User: The target is the CheW-like domain-containing protein from Myxococcia.
Target sequence: MTDSGSSEARPEDRVLIFRLGGGRFGIRLTEVGEVLRLDQPPVAVPGSPAWLAGILNHHGRVVPVLRLDGVLGVAPSTGEQAIHIDLAGEPAALLVDGVDCLECVRPEGPNSQGRQRAWHGDRLLELLTVHELLRAAGV
Starting nanobody, numbered sequentially along the chain: QVQLVESGGALVQPGGSLRLSCAASGFSLSHAGTRWYRQAPGKEREWVAGMPASGSSTSYEDSVKGRFTISRDDARNTVYLQMNSLKPEDTAVYYCNVWDSGEYWGQGTQVTVSS

Structure prediction before any mutation:
């Protein structure tokens, strides 16, 4: 978090806005490490599950890169950036089309299916959680 | 076990309309991302339309935007693809694709647009 403004948003109300498959989504900032620009596609792993885009080397560590487009039902994504996250104590990265900004959002609460949502201006965004990411990866 | 069954494919004239259905069993579509794909003869399977589990946002491949609409009926556990203003280029086998705890595909339904 590098926002130096005069007011402080509550940590749970700050999200990183990212683009994937023509959609916009949020992930709570408390779950995000850093944003990585990819010089090359993640290294494919033969025989890996569809949710694994590949692996990358980040500061000498092998990090799995997760593909979210199918989980979210959006257009297939080629992804040029990755969001580094802590997935239950293990490093991972989310393949995304791009990152827009850090924003303060106003939580709307879950919909009838329990999915978290929040307002960014007059637009309603879906929020991704670590729990949903683990479920998508078959954990 | 998860099963997906597409239906509604037919032979239609250009400019006509069809509604495809994909009935799901073994899980609830309200908790899954859904997509439609199509595969024309001699071509690779391509994404056509998609909808997240929330149903709050739909997306479309450029060539079908404005003509095709994806929708879902949670009570019937079925996702639909309404296809209007059909063109010969839309001729293909159409597949539904669902993401839950894994990725699942139906067996497809044939759509043929011919004068």
């Amino acid at each position: 978090m590098t926002d130096s403004g005069s007011s402080e948003a509550r940590p749970e109300d700050r999200v990183l806005i990212f683009r994937l498959g023509g959609g916009r989504f949020g992930i709570r900032l408390t779950e995000v490490g850093e944003v990585l620009r990819l010089d090359q596609p993640p290294v494919a792993v033969p025989g890996s599950p569809a949710w694994l885009a590949g692996i990358l080397n980040h500061h000498g560590r092998v990090v799995p890169v997760l593909r979210l487009d199918g989980v979210l039902g959006v257009a297939p994504s080629t992804g040029e950036q990755a969001i580094h996250i802590d997935l239950a104590g293990e490093p991972a990265a989310l393949l995304v089309d791009g990152v827009d900004c850090l924003e303060c959002v106003r939580p709307e609460g879950p919909n009838s299916q329990g999915r978290q949502r929040a307002w960014h201006g007059d637009r309603l965004l879906e929020l991704l959680t670590v729990h949903e990411l683990l479920r998508a990866a078959g954990v | 076990q998860v099963q997906l069954v597409e239906s509604g494919g037919a032979l239609v004239q250009p400019g006509g309309s069809l509604r495809l259905s994909c009935a799901a069993s073994g899980f609830s579509l309200s908790h899954a991302g859904t997509r439609w794909y199509r595969q024309a003869p001699g071509k690779e399977r391509e994404w056509v339309a998609g909808m997240p589990a929330s149903g709050s946002s739909t997306s479309y491949e450029d060539s079908v935007k404005g003509r095709f609409t994806i929708s879902r009926d949670d009570a019937r556990n079925t996702v639909y693809l309404q296809m209007n203003s059909l063109k010969p280029e839309d001729t293909a086998v159409y597949y539904c694709n669902v993401w839950d705890s894994g990725e699942y595909w139906g067996q497809g339904t044939q759509v043929t647009v011919s004068s």
All effects discussed here come from computer-predicted structures, judged at the modelled interface; nothing has been measured, and whether any design really binds is unknown.

User: The first trial changes CDR2 of the starting nanobody. Claim: the P52D variant is a better binder than the running best, which is still the start. Agree or disagree?

Model: Agree; it is predicted to bind better, and it becomes the running best. The start has no reliably predicted docking, so Pro52 has no contacts to compare. In the new model, Asp52 forms a salt bridge with the target's Arg115, packs against its Leu72 and pairs with Leu72 backbone to backbone. A likely reason is charge: an acid now faces a basic target residue.

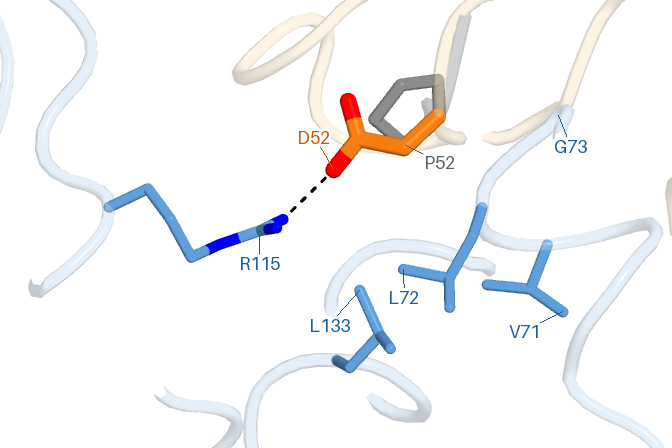
P52D, with the old side chain in gray, the new one in orange and target residues including Leu72 and Arg115 in blue. Dashes in these pictures mark polar contacts in a single prediction; only those that persist from model to model count as bonds in the text.

User: Now take that Asp52 design and add R35W in CDR1 with W99Y and D100M in CDR3. Rate this trio as a modification to the binder's binding.

Model: Harmful, most likely, and by a large margin; the running best stays as it was. There, Arg35 forms a salt bridge with the target's Asp69, hydrogen-bonds to the backbone of Asp69 and Val74, and packs on Gly73. Trp99 lies against Ala50, Arg67 and Gly70, while Asp100 only grazes Trp51 and Ala137. With all three mutations, the model finds no dependable docking. Trp35 cannot replace arginine's positive charge, which may matter beside Asp69, but the trial cannot separate the three effects.

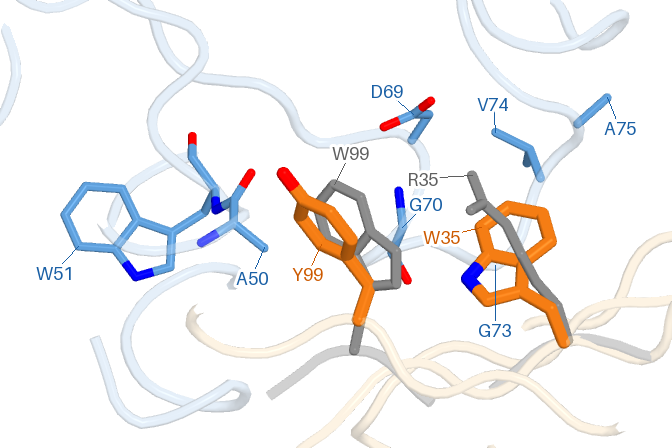
R35W and W99Y, shown near the target's Ala50, Trp51, Asp69 and Gly70.

User: The next trial combines S59Y in CDR2 with W99F and G102R in CDR3. Which direction does binding move?

Model: Upward, by prediction, so all three mutations are carried forward. Ser59 makes only light contact with the target's Gly73 and Val74. Tyr59 packs on Phe25, Val74 and Glu126, and hydrogen-bonds to Arg115 and Glu126. Phe99 keeps Ala50 and Gly70 in contact but exchanges Arg67 for Trp51 and Val71. Arg102, like Gly102, just grazes Ala50. The broad, polar-tipped ring of Tyr59 is a plausible contributor, though the gain belongs to the trio.

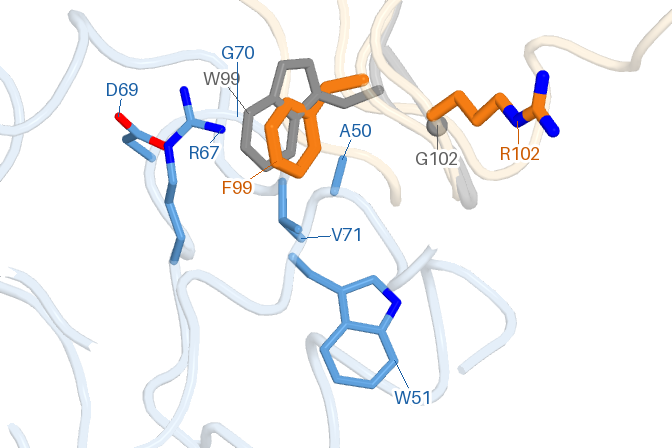
W99F and G102R, beside the target's Ala50, Trp51, Arg67 and Gly70.

User: Position 99 now holds Phe. Does F99W, on its own, help or hurt?

Model: Neither; predicted binding is about the same, and the running best keeps Phe99. Phe99 packs on the target's Ala50, Trp51, Gly70 and Val71. Trp99 keeps Ala50 and Gly70, gives up Trp51 and Val71, and regains Arg67. Both are large aromatic side chains, which may be why the exchange costs little. It also suggests that W99F was not the main source of the previous gain.

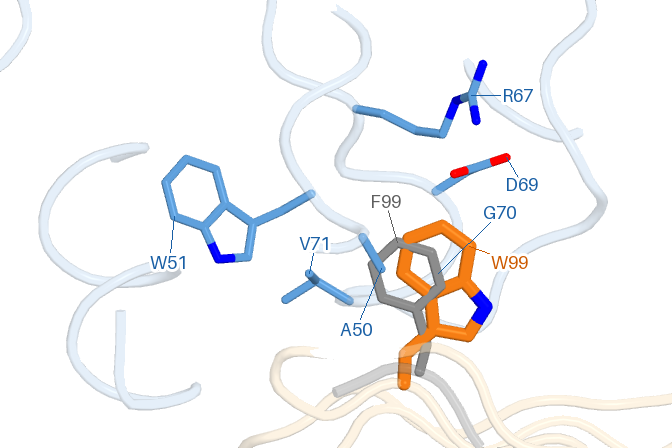
F99W, with the target's Ala50, Trp51, Arg67, Gly70 and Val71.

User: Three CDR2 mutations come together next: G50D, S56A and S57R. Would this variant be preferred over the running best for engaging the target?

Model: No; the running best is predicted to bind far better, and it is kept. In it, Gly50 lightly meets the target's Gly73, Ser56 packs on Gln113, and Ser57 hydrogen-bonds to Arg115 and Glu126. The variant has no trustworthy docked model, so all of these contacts disappear. Arg57 would bring positive charge towards Arg115, a possible source of repulsion, but any of the three could be responsible.

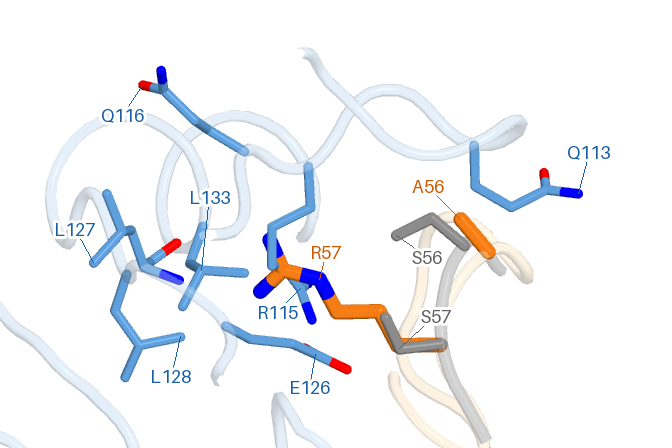
S56A and S57R, near the target's Gln113, Arg115, Gln116 and Glu126.

User: Claim: the variant with S56T and Y59S, both in CDR2, is a better binder than the running best. Agree or disagree?

Model: Disagree; it is predicted to bind worse, and the running best stands. Thr56 still packs on the target's Gln113, as Ser56 does. Ser59 falls back to light contact with Gly73 and Val74, losing Tyr59's packing on Phe25 and Glu126 and its hydrogen bonds to Arg115 and Glu126. Arg35 gains packing on Asp69, which does not make up the difference. Since position 56 hardly changes its contacts, the lost tyrosine ring is the likelier cause, though not an isolated one.

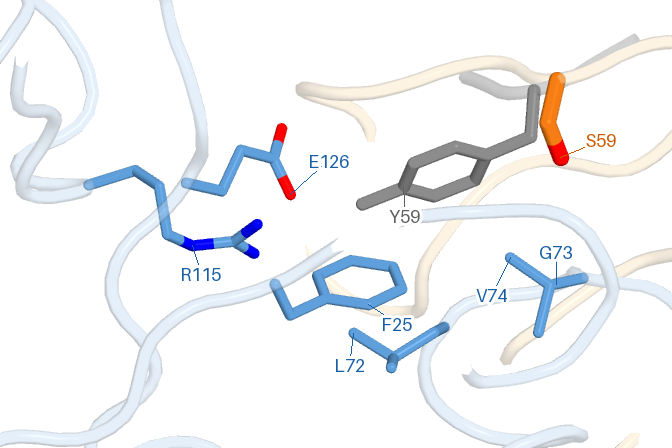
Y59S, with the target's Phe25, Val74, Arg115 and Glu126.

User: Position 33, in CDR1, holds a glycine. Rate G33E as a modification to the binder's binding.

Model: Harmful, most likely, and severely so; the running best keeps Gly33. That glycine lies lightly against the target's Gly70 and Val71. With Glu33, the model no longer settles on a docked arrangement. This is a single mutation, so the predicted loss is its own. The likely problem is size: glycine has no side chain, and glutamate puts a long, charged one at a close contact.

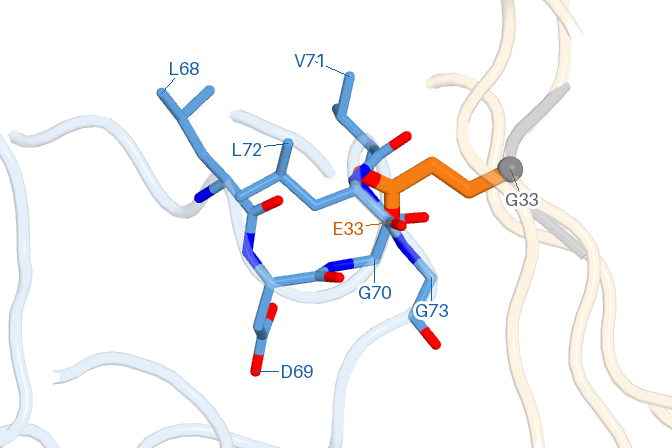
G33E, near the target's Asp69, Gly70 and Val71.

User: The next trial pairs Y59H in CDR2 with F99T in CDR3. Which direction does binding move?

Model: Nowhere; it is predicted to stay about flat, and the running best is unchanged. His59 still packs on the target's Phe25 and Val74, but loses the contact with Glu126 and the hydrogen bonds to Arg115 and Glu126. Thr99 retains only Gly70 from Phe99's contacts, and Arg35 drops its hydrogen bond to the backbone of Asp69. These losses would suggest a weaker design, so the contacts do not explain the flat result. Histidine at least keeps an aromatic ring at position 59.

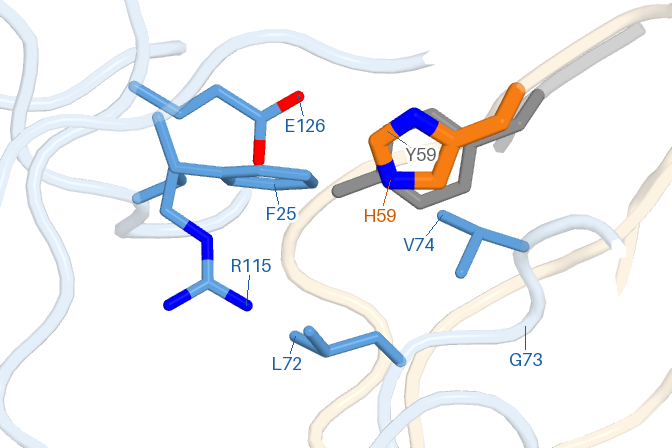
Y59H, with the target's Phe25, Val74, Arg115 and Glu126.

User: Now G33S in CDR1, S57T in CDR2 and S101R in CDR3 are tried together. Does the combination help or hurt?

Model: It hurts, with a large predicted loss, so none of the three is kept. Ser33 actually gains hydrogen bonds to the backbone of the target's Gly70 and Val71. Elsewhere, Thr57 has no lasting contact in place of Ser57's hydrogen bonds to Arg115 and Glu126, and Arg101 loses Ser101's backbone pairing with Ala50, merely grazing Gly138. Asp52 also loses its pairing and packing with Leu72, and Arg35 its hydrogen bond to Asp69's backbone. Even a small side chain at 33 may disturb the close fit there, but the trial does not isolate it.

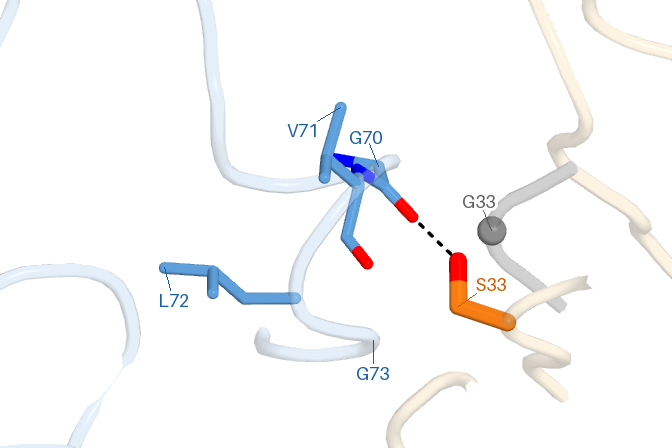
G33S, near the target's Gly70, Val71 and Leu72.

User: Another trio: G50S and D52N in CDR2, with R102Y in CDR3. Would this variant be preferred over the running best for engaging the target?

Model: No; the running best is predicted to bind far better, and it remains in place. Its Asp52 has the salt bridge with the target's Arg115 and the packing and backbone pairing with Leu72. Gly50 and Arg102 make only light contacts, with Gly73 and Ala50. The variant yields no dependable docking. Asn52 is close to aspartate in size but uncharged, so losing the charge pairing is a reasonable suspect, with the other two mutations also in play.

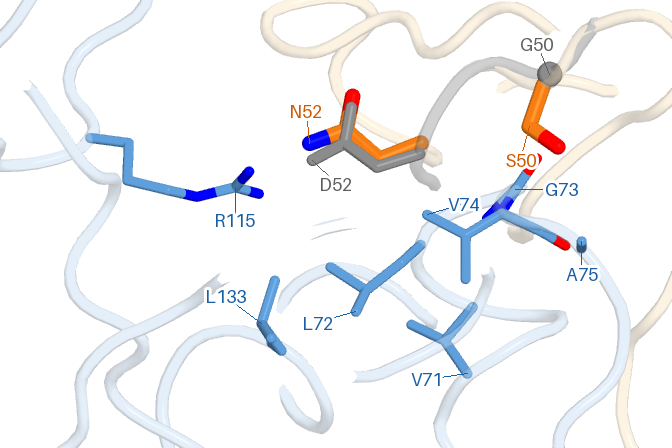
G50S and D52N, near the target's Leu72, Gly73 and Arg115.

User: Claim: the variant with T34L in CDR1 and S56F in CDR2 is a better binder than the running best. Agree or disagree?

Model: Agree; it is predicted to bind better, and both mutations join the running best. Leu34 has the same slight contact with the target's Gly73 that Thr34 had. Phe56 trades Ser56's packing on Gln113 for packing on Arg115, Gln116 and Arg117, and its backbone hydrogen-bonds to Arg117. Ser57 also gains a hydrogen bond to Arg117. The larger surface of phenylalanine probably contributes, though T34L is not ruled out.

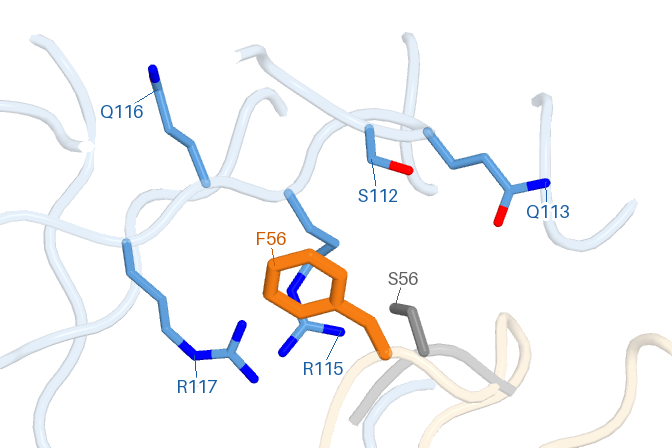
S56F, with the target's Gln113, Arg115, Gln116 and Arg117.

User: From this new running best, the next trial makes F56S, Y59S and F99W. Rate the set as a modification to the binder's binding.

Model: Harmful, most likely, and strongly; the running best stays. Ser56 only brushes the target's Asn111, Gln113 and Arg115, losing Phe56's packing and its backbone bond to Arg117. Ser59 again gives up the broad contacts of Tyr59. Trp99 exchanges Trp51 and Val71 for Arg67, much as before. Ser57 loses Arg117, while Arg35 gains packing on Asp69. Removing two aromatic rings from CDR2 is the likely cause, since F99W alone was predicted to be neutral in the earlier background.

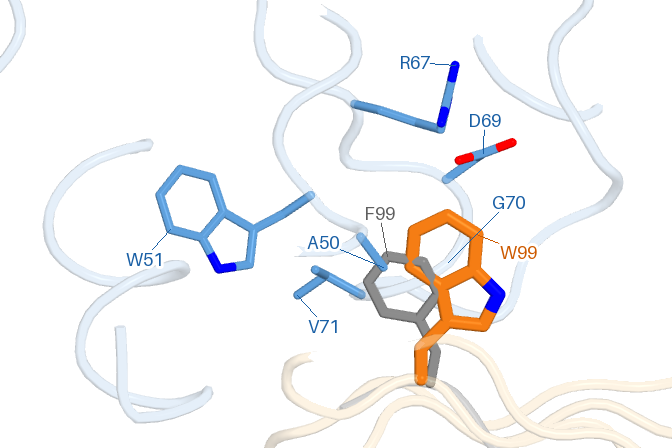
F99W, beside the target's Ala50, Trp51, Arg67 and Gly70.

User: Next come G50D and F56Y, both in CDR2. Which direction does binding move?

Model: Downward, and far, by prediction; Gly50 and Phe56 are retained. In the running best, Gly50 lightly touches the target's Gly73, and Phe56 packs on Arg115, Gln116 and Arg117. The variant has no reliable docked model. Tyr56 is still a large aromatic, so the added bulk and charge of Asp50 look the likelier fault, but F56Y was not tested alone.

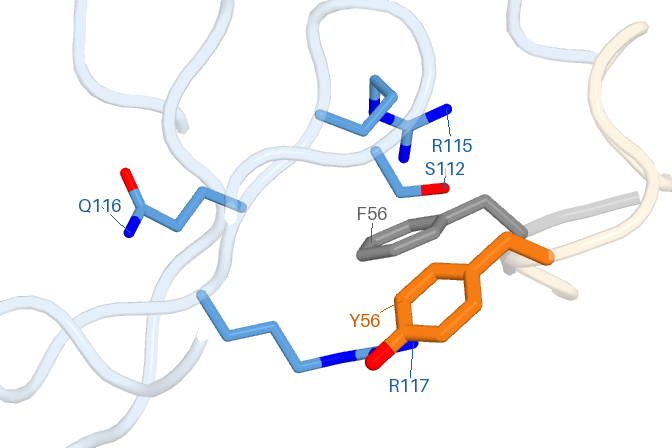
F56Y, near the target's Ser112, Arg115, Gln116 and Arg117.

User: Does the pair F56T and Y59S help or hurt?

Model: It hurts; predicted binding is worse, and the running best holds. Thr56 keeps a hydrogen bond to the target's Arg115 but loses Phe56's packing and its backbone bond to Arg117. Ser59 has only slight contact with Gly73 and Val74, and Ser57 loses Arg117. New packing by Arg35 on Asp69 and by Ala53 on Ala137 does not compensate. Two small side chains probably cover too little of this surface; the trial cannot divide the blame.

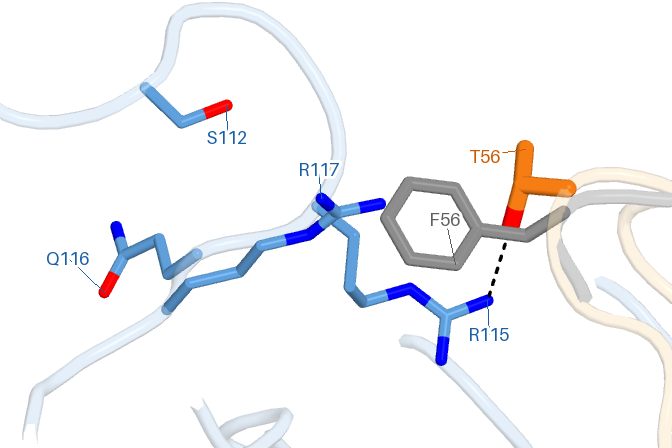
F56T, with the target's Ser112, Arg115, Gln116 and Arg117.

User: Position 53, in CDR2, is Ala. Would the A53V variant be preferred over the running best for engaging the target?

Model: No; neither is predicted to bind better, so Ala53 stays. Its backbone pairs with the backbone of the target's Val71, and Val53 preserves that pairing. Valine also adds packing on Val71 and Ala137, yet the prediction shows no clear benefit. The shared backbone pairing may matter more than the small extra greasy surface.

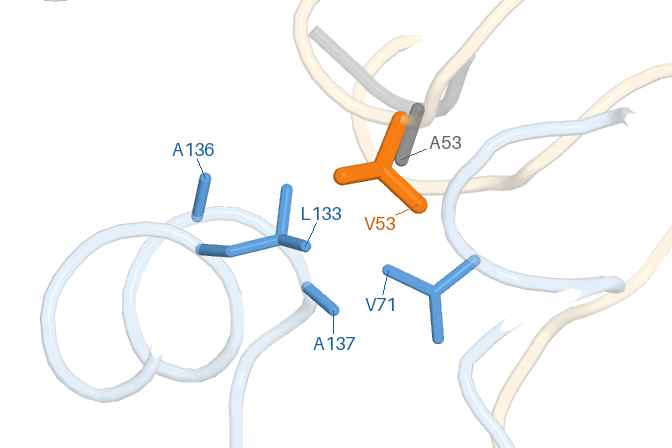
A53V, with the target's Val71, Leu133, Ala136 and Ala137.

User: Claim: the variant with H31N in CDR1 plus D100G and S101Y in CDR3 is a better binder than the running best. Agree or disagree?

Model: Agree; it is predicted to bind better, and all three mutations are carried forward. Asn31 grazes the target's Ala136 and Ala137 just as His31 did, and Gly100 has the same slight contact with Ala50 and Trp51 as Asp100. Tyr101 keeps Ser101's backbone pairing with Ala50 and adds packing on Pro49. Ser57 loses its hydrogen bond to Arg117. The new tyrosine ring against proline is the clearest gain, though the mutations were not separated.

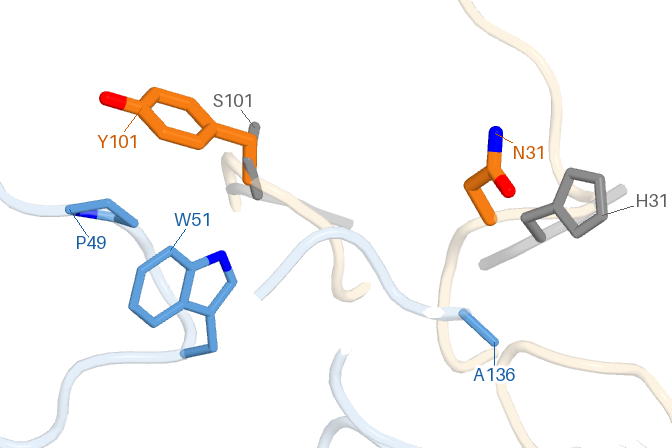
H31N and S101Y, near the target's Pro49, Trp51 and Ala136.

User: Position 99 comes up again, now in this newer background. Rate F99L as a modification to the binder's binding.

Model: Harmful, most likely; it is predicted to bind worse, and Phe99 stays. Phe99 packs on the target's Ala50, Trp51, Arg67, Gly70 and Val71. Leu99 keeps Ala50, Trp51 and Gly70 but loses Arg67 and Val71. Glu103 gains a salt bridge with Arg67, which does not rescue the prediction. Leucine's smaller, non-aromatic side chain may cover less here, although the flat result for F99T with Y59H warns against a firm rule.

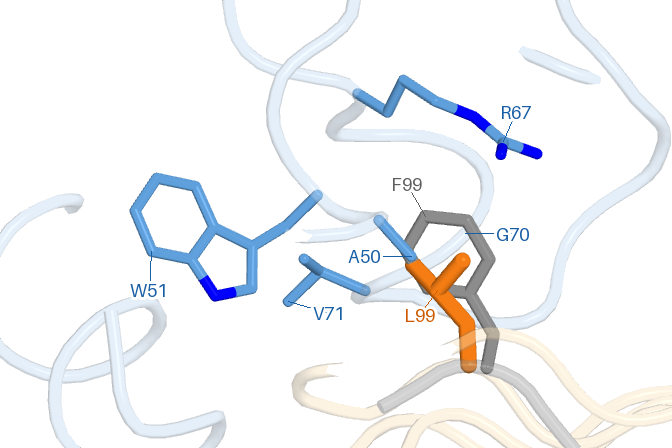
F99L, with the target's Ala50, Trp51, Arg67, Gly70 and Val71.

User: Which design stands as the best overall?

Model: The one carrying H31N, T34L, P52D, S56F, S59Y, W99F, D100G, S101Y and G102R. It is predicted to be far better than the start, with a confidently modelled interface.
Final design: QVQLVESGGALVQPGGSLRLSCAASGFSLSNAGLRWYRQAPGKEREWVAGMDASGFSTYYEDSVKGRFTISRDDARNTVYLQMNSLKPEDTAVYYCNVFGYREYWGQGTQVTVSS

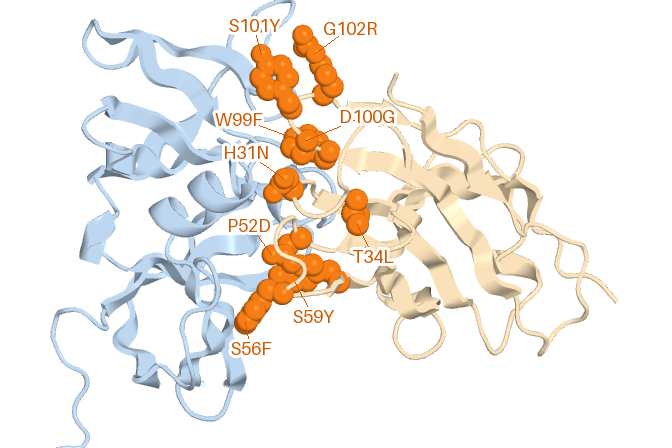
The whole final complex, with the target in pale blue, the binder in pale orange and the side chains that differ from the start as orange spheres.

User: What, then, does this target want from a binder?

Model: The predictions favor charge pairing at two places: Arg35 with the target's Asp69, and Asp52 with its Arg115. Trials that removed either charge lost the docking, always alongside other mutations.

Around the target's Phe25, Val74, Arg115 and Glu126, they favor an aromatic at 59, ideally Tyr, which also hydrogen-bonds. Phe56 adds cover near Arg115, and small replacements there did worse when Tyr59 was lost too. Ser57 is worth keeping for its hydrogen bonds to Arg115 and Glu126.

In CDR3, Phe or Trp suits 99, facing Ala50 and Gly70, while Tyr101 reaches Pro49. In the final model, Arg102 hydrogen-bonds to the backbone of Gly47 and Ser48. Framework residues Tyr37 and Trp47, never varied, pack around Pro76.

What to avoid is bulk or charge at 33, where Glu alone was predicted to be ruinous. Gly50 also looks best left alone: every trial that changed it lost the docking, though never by itself.